Fitting a minibinder to CheW

This site on CheW, a chemotaxis protein from Helicobacter pylori, poses a mixed chemical problem. Greasy side chains sit beside charged ones and exposed backbone, so a binder must cover the grease without stranding the polar groups.

The target sequence: MSNQLKDLFERQKEASAGSKQEDNEEVLQFIGFIIGDEEYAIPILNILEIVKPIGYTRVPETPNYVLGVFNLRGNVFPLISLRLKFGLKAEKQNKDTRYLVVRHNDQIAGFFIDRLTEAIRIKQTDIDPVPETLSDNNNLTYGIGKQNDRLVTILRVEEILKKDF

The starting 93-residue minibinder: GEYEYVKDSVAAAKYIENGKQYVKIILINKDDVVVYNIPVDPNVDVEKIKEYLEEALDFGFPPDSPEFKEYLKILIIAFGSPEHLEEVEKILQ

A model of the two together, with the target as the first chain:
């Protein structure tokens, strides 16, 4: 199991301290969404809220994947295009567009996504870690979750928030 | 082209922040998405709460409706969090 996937399990284990769970039945919970033609997921504990698009203001001299900043109830946060972060073509806002407002420690940002899918439960044993030698997205993924015929890329929010904004 | 509908669904997990236990609940119902962070006792039965909330979504209650909020309050009380009732009522207002 990769160190990244171990970190995810350790965080969820700490939240469950004092409860008895069967070892091989640990289930991790995510919110699924689409970027381009692929499905991704973020752990629910990183999610503060999910909102329909809010107007944003471009900030000069930021990386291209920083669309700007937006105001949510008096607080200003960066808006990150996950499409651009992943090296895909620019996206158009449409009726399905959402911002995932996410947090890691004191860092908060909005992730601009193509559309939501659903809440997803994936057994720990159904998550394949991404080999470190294959990741060219600056270690932005925990692993690949499998649910029936469905493949979902599990993202590391802390690494996405860490870079240059 | 036609887009696929967002599927109605529930996610819930316990966590600890600043020494207090919480349940994060995320409810997706068509175009509605609601996130609650509810203080709970350590012995709360999160899986039961999630199961009953899934049934309520299947029944057709919008997640941000007064009926759904009242049901959620009842579930929190029933499955192990009566100590936090006042805080829960404030959050669900």
């Amino acid at each position: 199991m990769s160190n990244q996937l171990k970190d995810l399990f350790e965080r969820q284990k700490e939240a469950s301290a004092g409860s008895k769970q069967e070892d091989n039945e640990e289930v991790l919970q995510f919110i699924g969404f689409i970027i381009g033609d692929e499905e991704y997921a973020i752990p629910i504990l990183n999610i503060l809220e999910i909102v329909k698009p809010i107007g944003y203001t471009r900030v000069p001299e930021t990386p291209n994947y920083v669309l700007g900043v937006f105001n949510l109830r008096g607080n200003v946060f960066p808006l990150i295009s996950l499409r651009l972060k992943f090296g895909l073509k620019a996206e158009k806002q449409n009726k399905d567009t959402r911002y995932l407002v996410v947090r890691h420690n004191d860092q908060i940002a909005g992730f601009f996504i193509d559309r939501l899918t659903e809440a997803i439960r994936i057994k720990q044993t159904d998550i394949d870690p991404v080999p470190e030698t294959l990741s060219d997205n600056n270690n932005l993924t925990y692993g690949i979750g499998k649910q029936n015929d469905r493949l979902v890329t599990i993202l590391r929010v802390e690494e996405i928030l860490k870079k240059d904004f | 082209g036609e887009y696929e509908y967002v599927k109605d669904s529930v996610a819930a997990a316990k966590y600890i922040e600043n020494g207090k236990q919480y349940v994060k609940i995320i409810l997706i119902n068509k175009d509605d998405v609601v996130v609650y962070n509810i203080p709970v006792d350590p012995n709360v039965d999160v899986e039961k709460i999630k199961e009953y909330l899934e049934e309520a979504l299947d029944f057709g209650f919008p997640p941000d409706s007064p009926e759904f909020k009242e049901y959620l309050k009842i579930l929190i009380i029933a499955f192990g969090s009566p100590e936090h009732l006042e805080e829960v009522e404030k959050i669900l207002q």

Every structure and binding change here is computed, with nothing measured in a lab.

The binder's first strand hydrogen-bonds to CheW, while its second and third lie against a nonpolar patch that includes target Ile31, Ile44, Ile47 and Ile50. Each step mutates the current lead, the best binder so far.

Tyr52 and Ala56, in the binder's first helix, make no steady target contact. Does Y52G+A56G undermine the starting design? No, predicted binding improves, and this becomes the current lead. The glycines only graze CheW's Gln12 and Leu8, so contacts don't explain the gain.

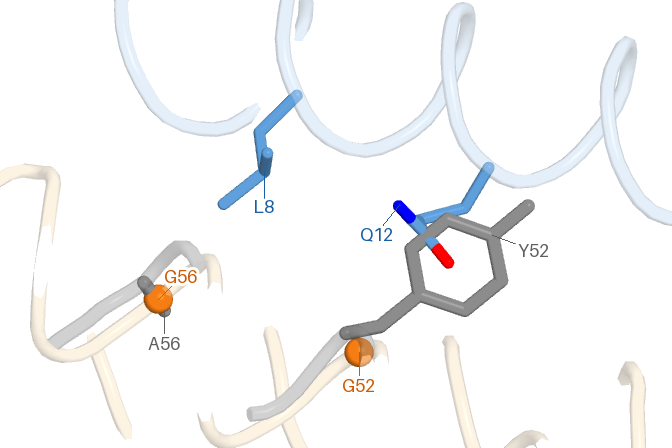
Y52G+A56G near target Leu8 and Gln12, with the old binder overlaid on the new pose (old side chains gray, new orange, target blue). Each close-up shows one of several predicted models, with close polar atoms joined by dashes; the description keeps to bonds found in a majority of the models.

The binder's second-strand Lys24 lies against target Ile44 and Leu45 and hydrogen-bonds to Ile47's backbone, while its first-helix Glu47 pairs with target Arg121. Does K24F+E47Q cost us anything? Yes, predicted binding falls sharply, and no reliable pose emerges. Phenylalanine cannot make lysine's side-chain hydrogen bond, nor glutamine a salt bridge, so either could be responsible.

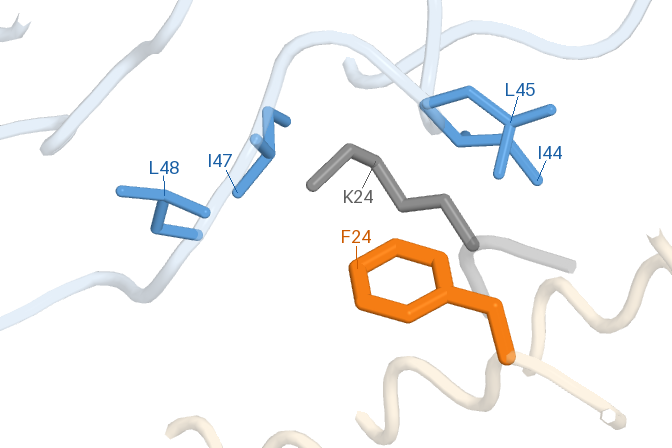
K24F with target Ile44, Leu45, Ile47 and Leu48.

Binder Glu55, in the first helix, rests on target Leu8, and loop residue Phe61 brushes target Gln4 and Leu5. Does E55I+F61I disrupt association? Yes, the modelled association weakens. Ile55 reaches target Gln12 as well as Leu8, but packing elsewhere against CheW's Ile44 and Arg121 slips, perhaps outweighing that addition.

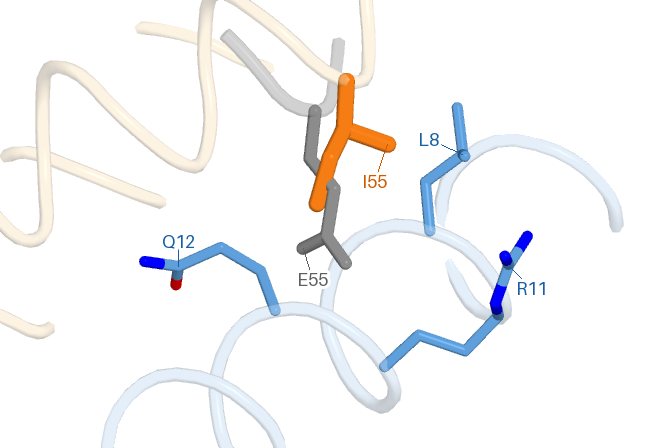
E55I with target Leu8, Arg11 and Gln12.

The binder's third-strand Val33 touches target Ile50 and Leu116, and its second-helix Tyr71 touches target Leu5 and Leu8. Does V33D+Y71I undermine the lead? Probably, by the prediction. In a shifted pose, Asp33 keeps Ile50 and forms a salt bridge with target Arg98, while Ile71 has no steady partner. The charge pair may not repay the lost nonpolar contact.

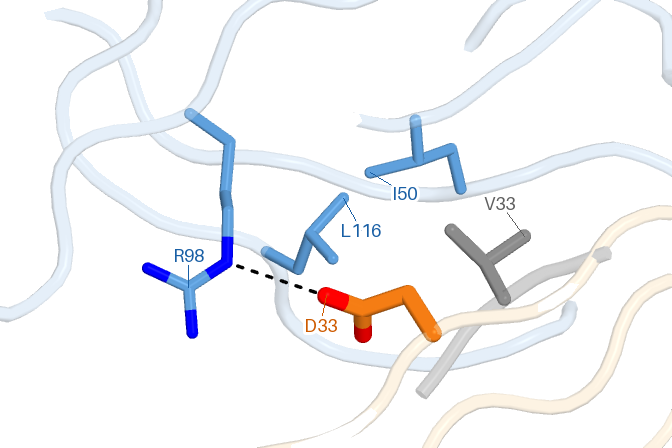
V33D with target Ile50, Arg98 and Leu116.

Binder Val33 therefore still meets target Ile50 and Leu116, while second-helix Ile74 leans on target Phe9. Does V33A+I74K cost any binding? No, it brings a large predicted gain and becomes the current lead. Ala33 keeps only Ile50, and Lys74 makes no steady contact. The binder resettles, bringing its Ile16 onto target Ala15 and its Ile28 onto target Ile31. That repositioning may be the benefit, though neither mutation can claim it alone.

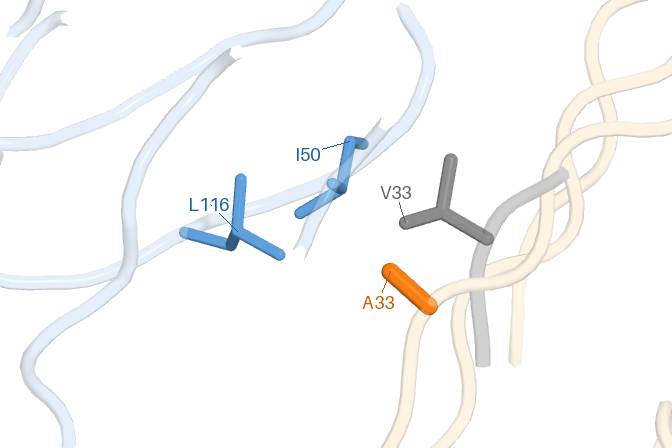
V33A with target Ile50 and Leu116.

The binder's first-strand Ala11 sits on target Ile44, and its Ala33 on target Ile50. Does A11H+A33L disrupt the pairing? Yes, severely in the prediction, which finds no dependable pose. One or both larger side chains may crowd the interface.

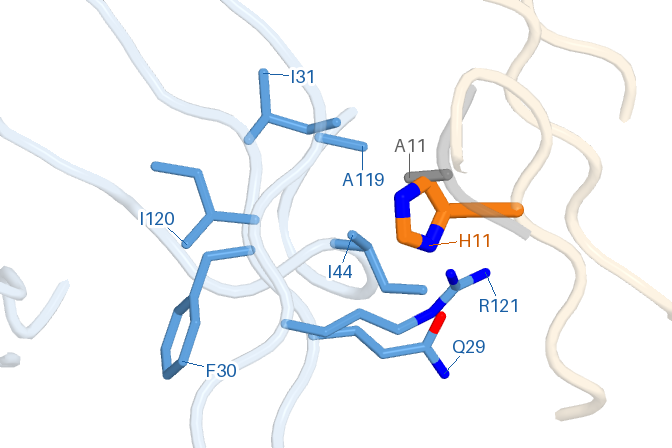
A11H with target residues including Gln29, Ile31, Ile44 and Arg121.

On the binder's first strand, Val10 skims target Ala119, and Ile16 contacts target Glu14 and Ala15. Does V10P+I16E undermine that fit? Yes, computed binding declines. The pose moves, and Pro10 makes a backbone hydrogen bond to target Arg121, but Glu16 disengages and binder Ser9 loses Ala119. Proline may distort the strand, or CheW's Glu14 may repel the new glutamate.

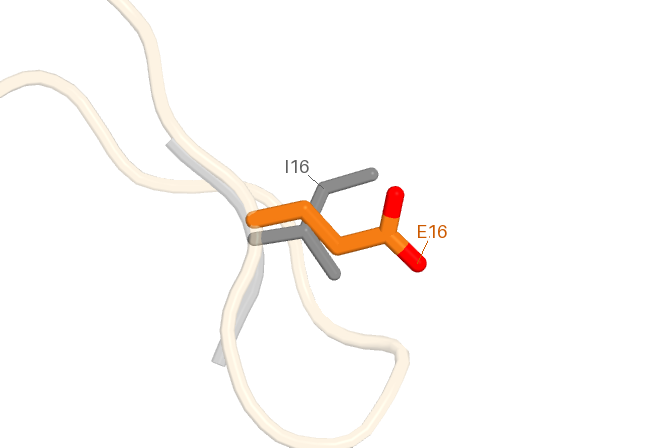
I16E, with the old binder overlaid on the new pose.

Binder Ala12, in the first strand, makes a backbone hydrogen bond to target Gln29, and binder Glu47 bridges to target Arg121. Is there a price for A12L+E47Q? Yes, some predicted binding is lost. Leu12 keeps the backbone bond, but Gln47 lets go of Arg121. Both designs with E47Q have suffered, suggesting that the salt bridge matters, though neither isolates it.

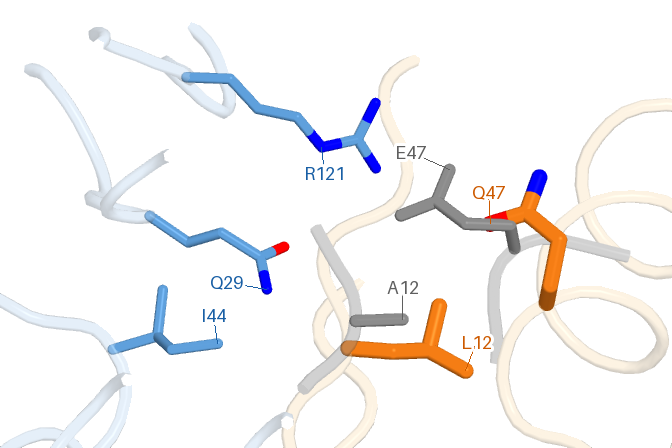
A12L+E47Q with target Gln29, Ile44 and Arg121.

Binder Ile16 lies against target Glu14 and Ala15, and binder Ala33 against target Ile50. Does I16E+A33V disrupt association? Yes, it is predicted to weaken. Val33 regains target Leu116, but Glu16 again finds no steady partner, and binder Glu47 loses its salt bridge. Putting a charge in place of a nonpolar contact at position 16 is a plausible cause.

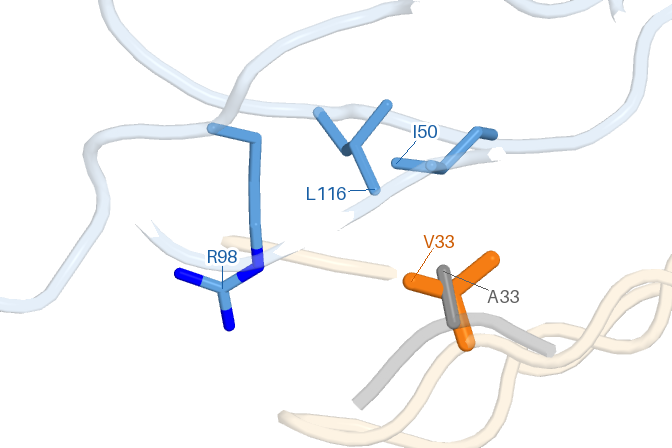
A33V with target Ile50, Arg98 and Leu116.

The binder's second-strand Ile28 meets target Ile31 and Glu118, while its Ile16 still meets Glu14 and Ala15. Does I16V+I28L undermine the lead? No, it keeps pace in the prediction, without replacing it. Leu28 holds both partners and Val16 holds Ala15, so similar nonpolar side chains seem tolerated.

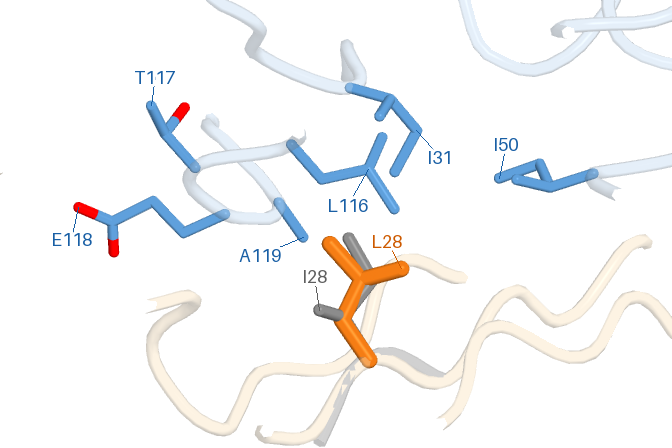
I28L with target residues including Ile31 and Glu118.

Binder Val10 grazes target Ala119, and loop residue Asp31 makes a backbone hydrogen bond to target Arg98. Does V10Y+D31Q cost us anything? No, modelled binding holds, and the lead stays. In a shifted pose, Gln31 keeps that bond and adds target Asp96 and Leu116, while Tyr10 makes only glancing contact. Losses at binder Ser9 and Ile16 may cancel the additions.

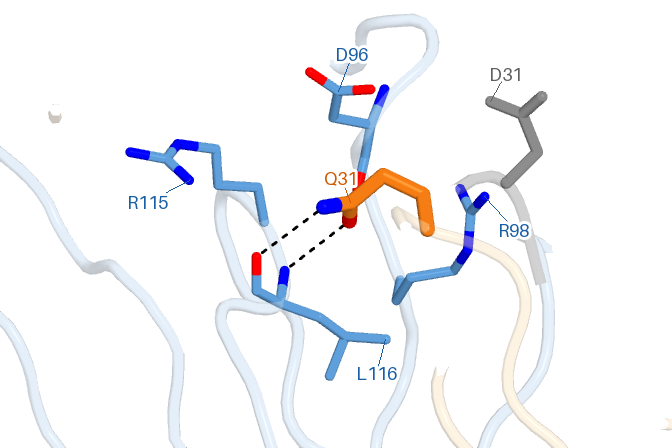
D31Q with target Asp96, Arg98, Arg115 and Leu116.

Does I16T+A33T, replacing the isoleucine on target Glu14 and Ala15 and the alanine on target Ile50, disrupt association? Yes, computed binding drops. Thr33 retains Ile50, but Thr16 merely brushes target Arg11. Threonine is about the size of the valine tolerated at position 16, so its polarity may be the trouble.

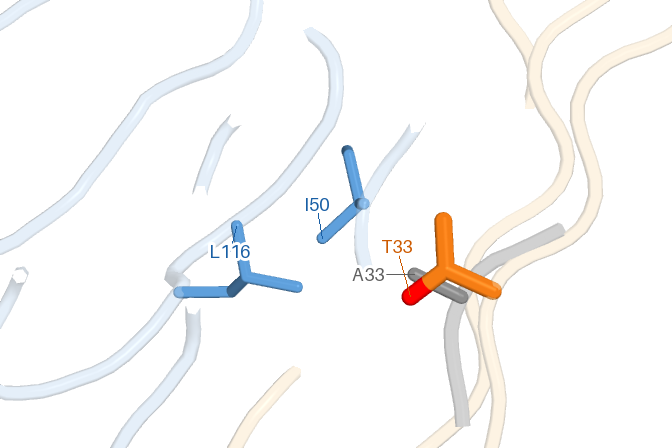
A33T with target Ile50 and Leu116.

The binder's second-strand Ile26 nestles among target Ile31, Ile44 and Ile47, and its Ala12 bonds to target Gln29. Does A12N+I26M undermine this arrangement? Yes, the predicted loss is large. Asn12 keeps the backbone bond and Met26 even adds target Ile50, but binder Val35 leaves target Leu48 and Glu49, and binder Ile28 leaves Glu118. The longer methionine may push its neighbors away from CheW.

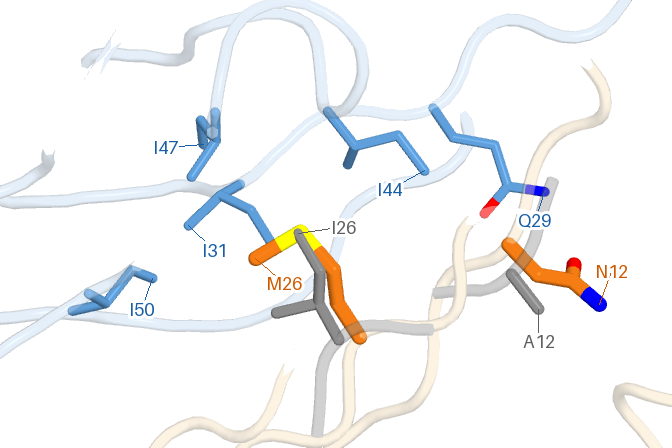
A12N+I26M with target Gln29, Ile31, Ile44, Ile47 and Ile50.

Binder Glu4, in a loop, has no steady partner, and first-helix Lys50 sits near the like charge of target Arg121. Does E4D+K50R cost any binding? No, a slight predicted gain makes it the current lead. Asp4 stays unengaged, Arg50 settles against Arg121, and binder Lys7 gains a salt bridge to target Glu118. Arginines can stack despite their shared charge, which may help here.

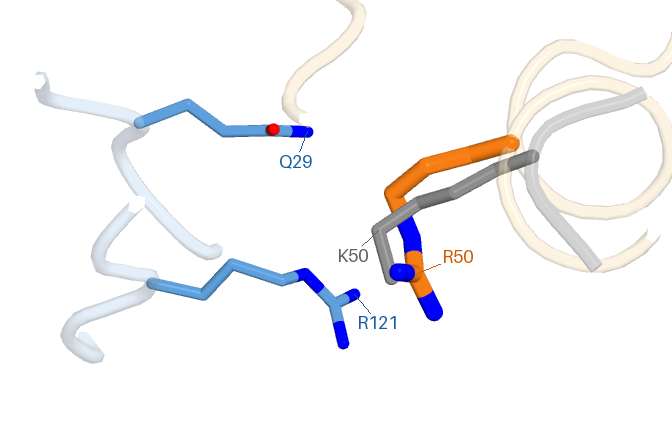
K50R with target Gln29 and Arg121.

The binder's first-strand Lys14 touches target Ala15 and Ser16, hydrogen-bonding to the former's backbone, while its Ala33 touches target Ile50. Does K14Y+A33V disrupt association? No, predicted association is about the same, and the lead stands. Val33 keeps Ile50, Tyr14 skims target Leu45, and the shifted pose forms other contacts that may compensate. Alanine thus appears not to be essential at position 33.

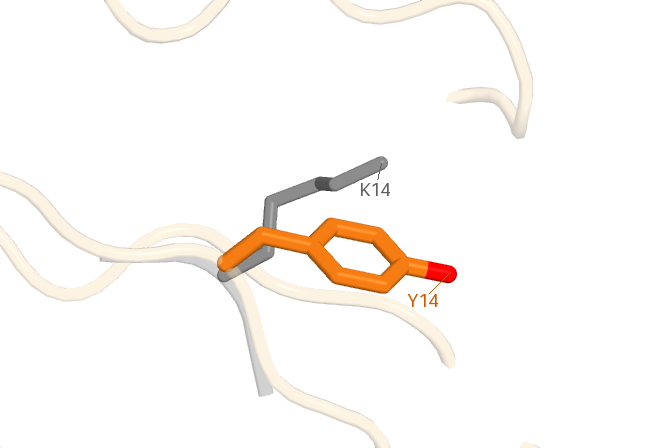
K14Y, with the old binder overlaid on the new pose.

The best design overall carries E4D+V33A+K50R+Y52G+A56G+I74K and is predicted to bind far better than the start, with a confidently modelled interface.

Its sequence: GEYDYVKDSVAAAKYIENGKQYVKIILINKDDAVVYNIPVDPNVDVEKIREGLEEGLDFGFPPDSPEFKEYLKKLIIAFGSPEHLEEVEKILQ

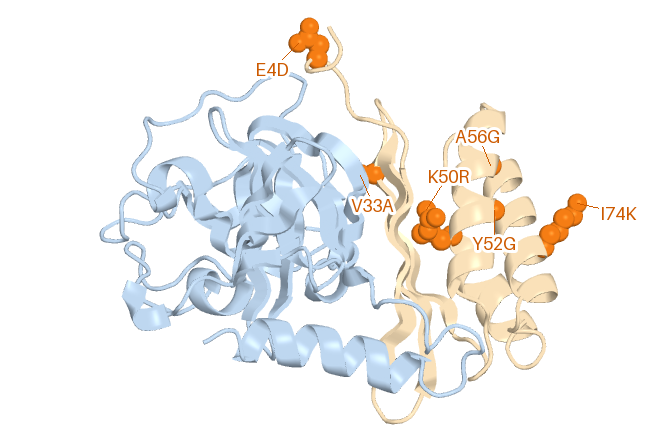
The final complex, with CheW pale blue, the binder pale orange and side chains that differ from the start as orange spheres.

The predictions favor a binder that combines backbone hydrogen bonds with snug nonpolar packing. Binder Tyr3, Lys7, Ser9 and Ala12 bond to target Arg115, Thr117, Ala119 and Gln29, respectively. Branched nonpolar side chains at binder positions 26, 28 and 35 cover CheW's greasy patch, and isoleucine or valine at 16 meets its Ala15. Small residues suit the close approaches, with alanine at binder position 11 and alanine or valine at 33. Around these, binder Lys24 bonds to target Ile47's backbone, and binder Lys7 and Glu47 pair with target Glu118 and Arg121.

Because mutations came in pairs, the warnings are inferences. The predictions disfavor bulk at binder positions 11 and 33, polar residues at 16, methionine at 26, and removing the charges at 24 and 47. They also suggest that a new contact is worth little if it loosens existing ones.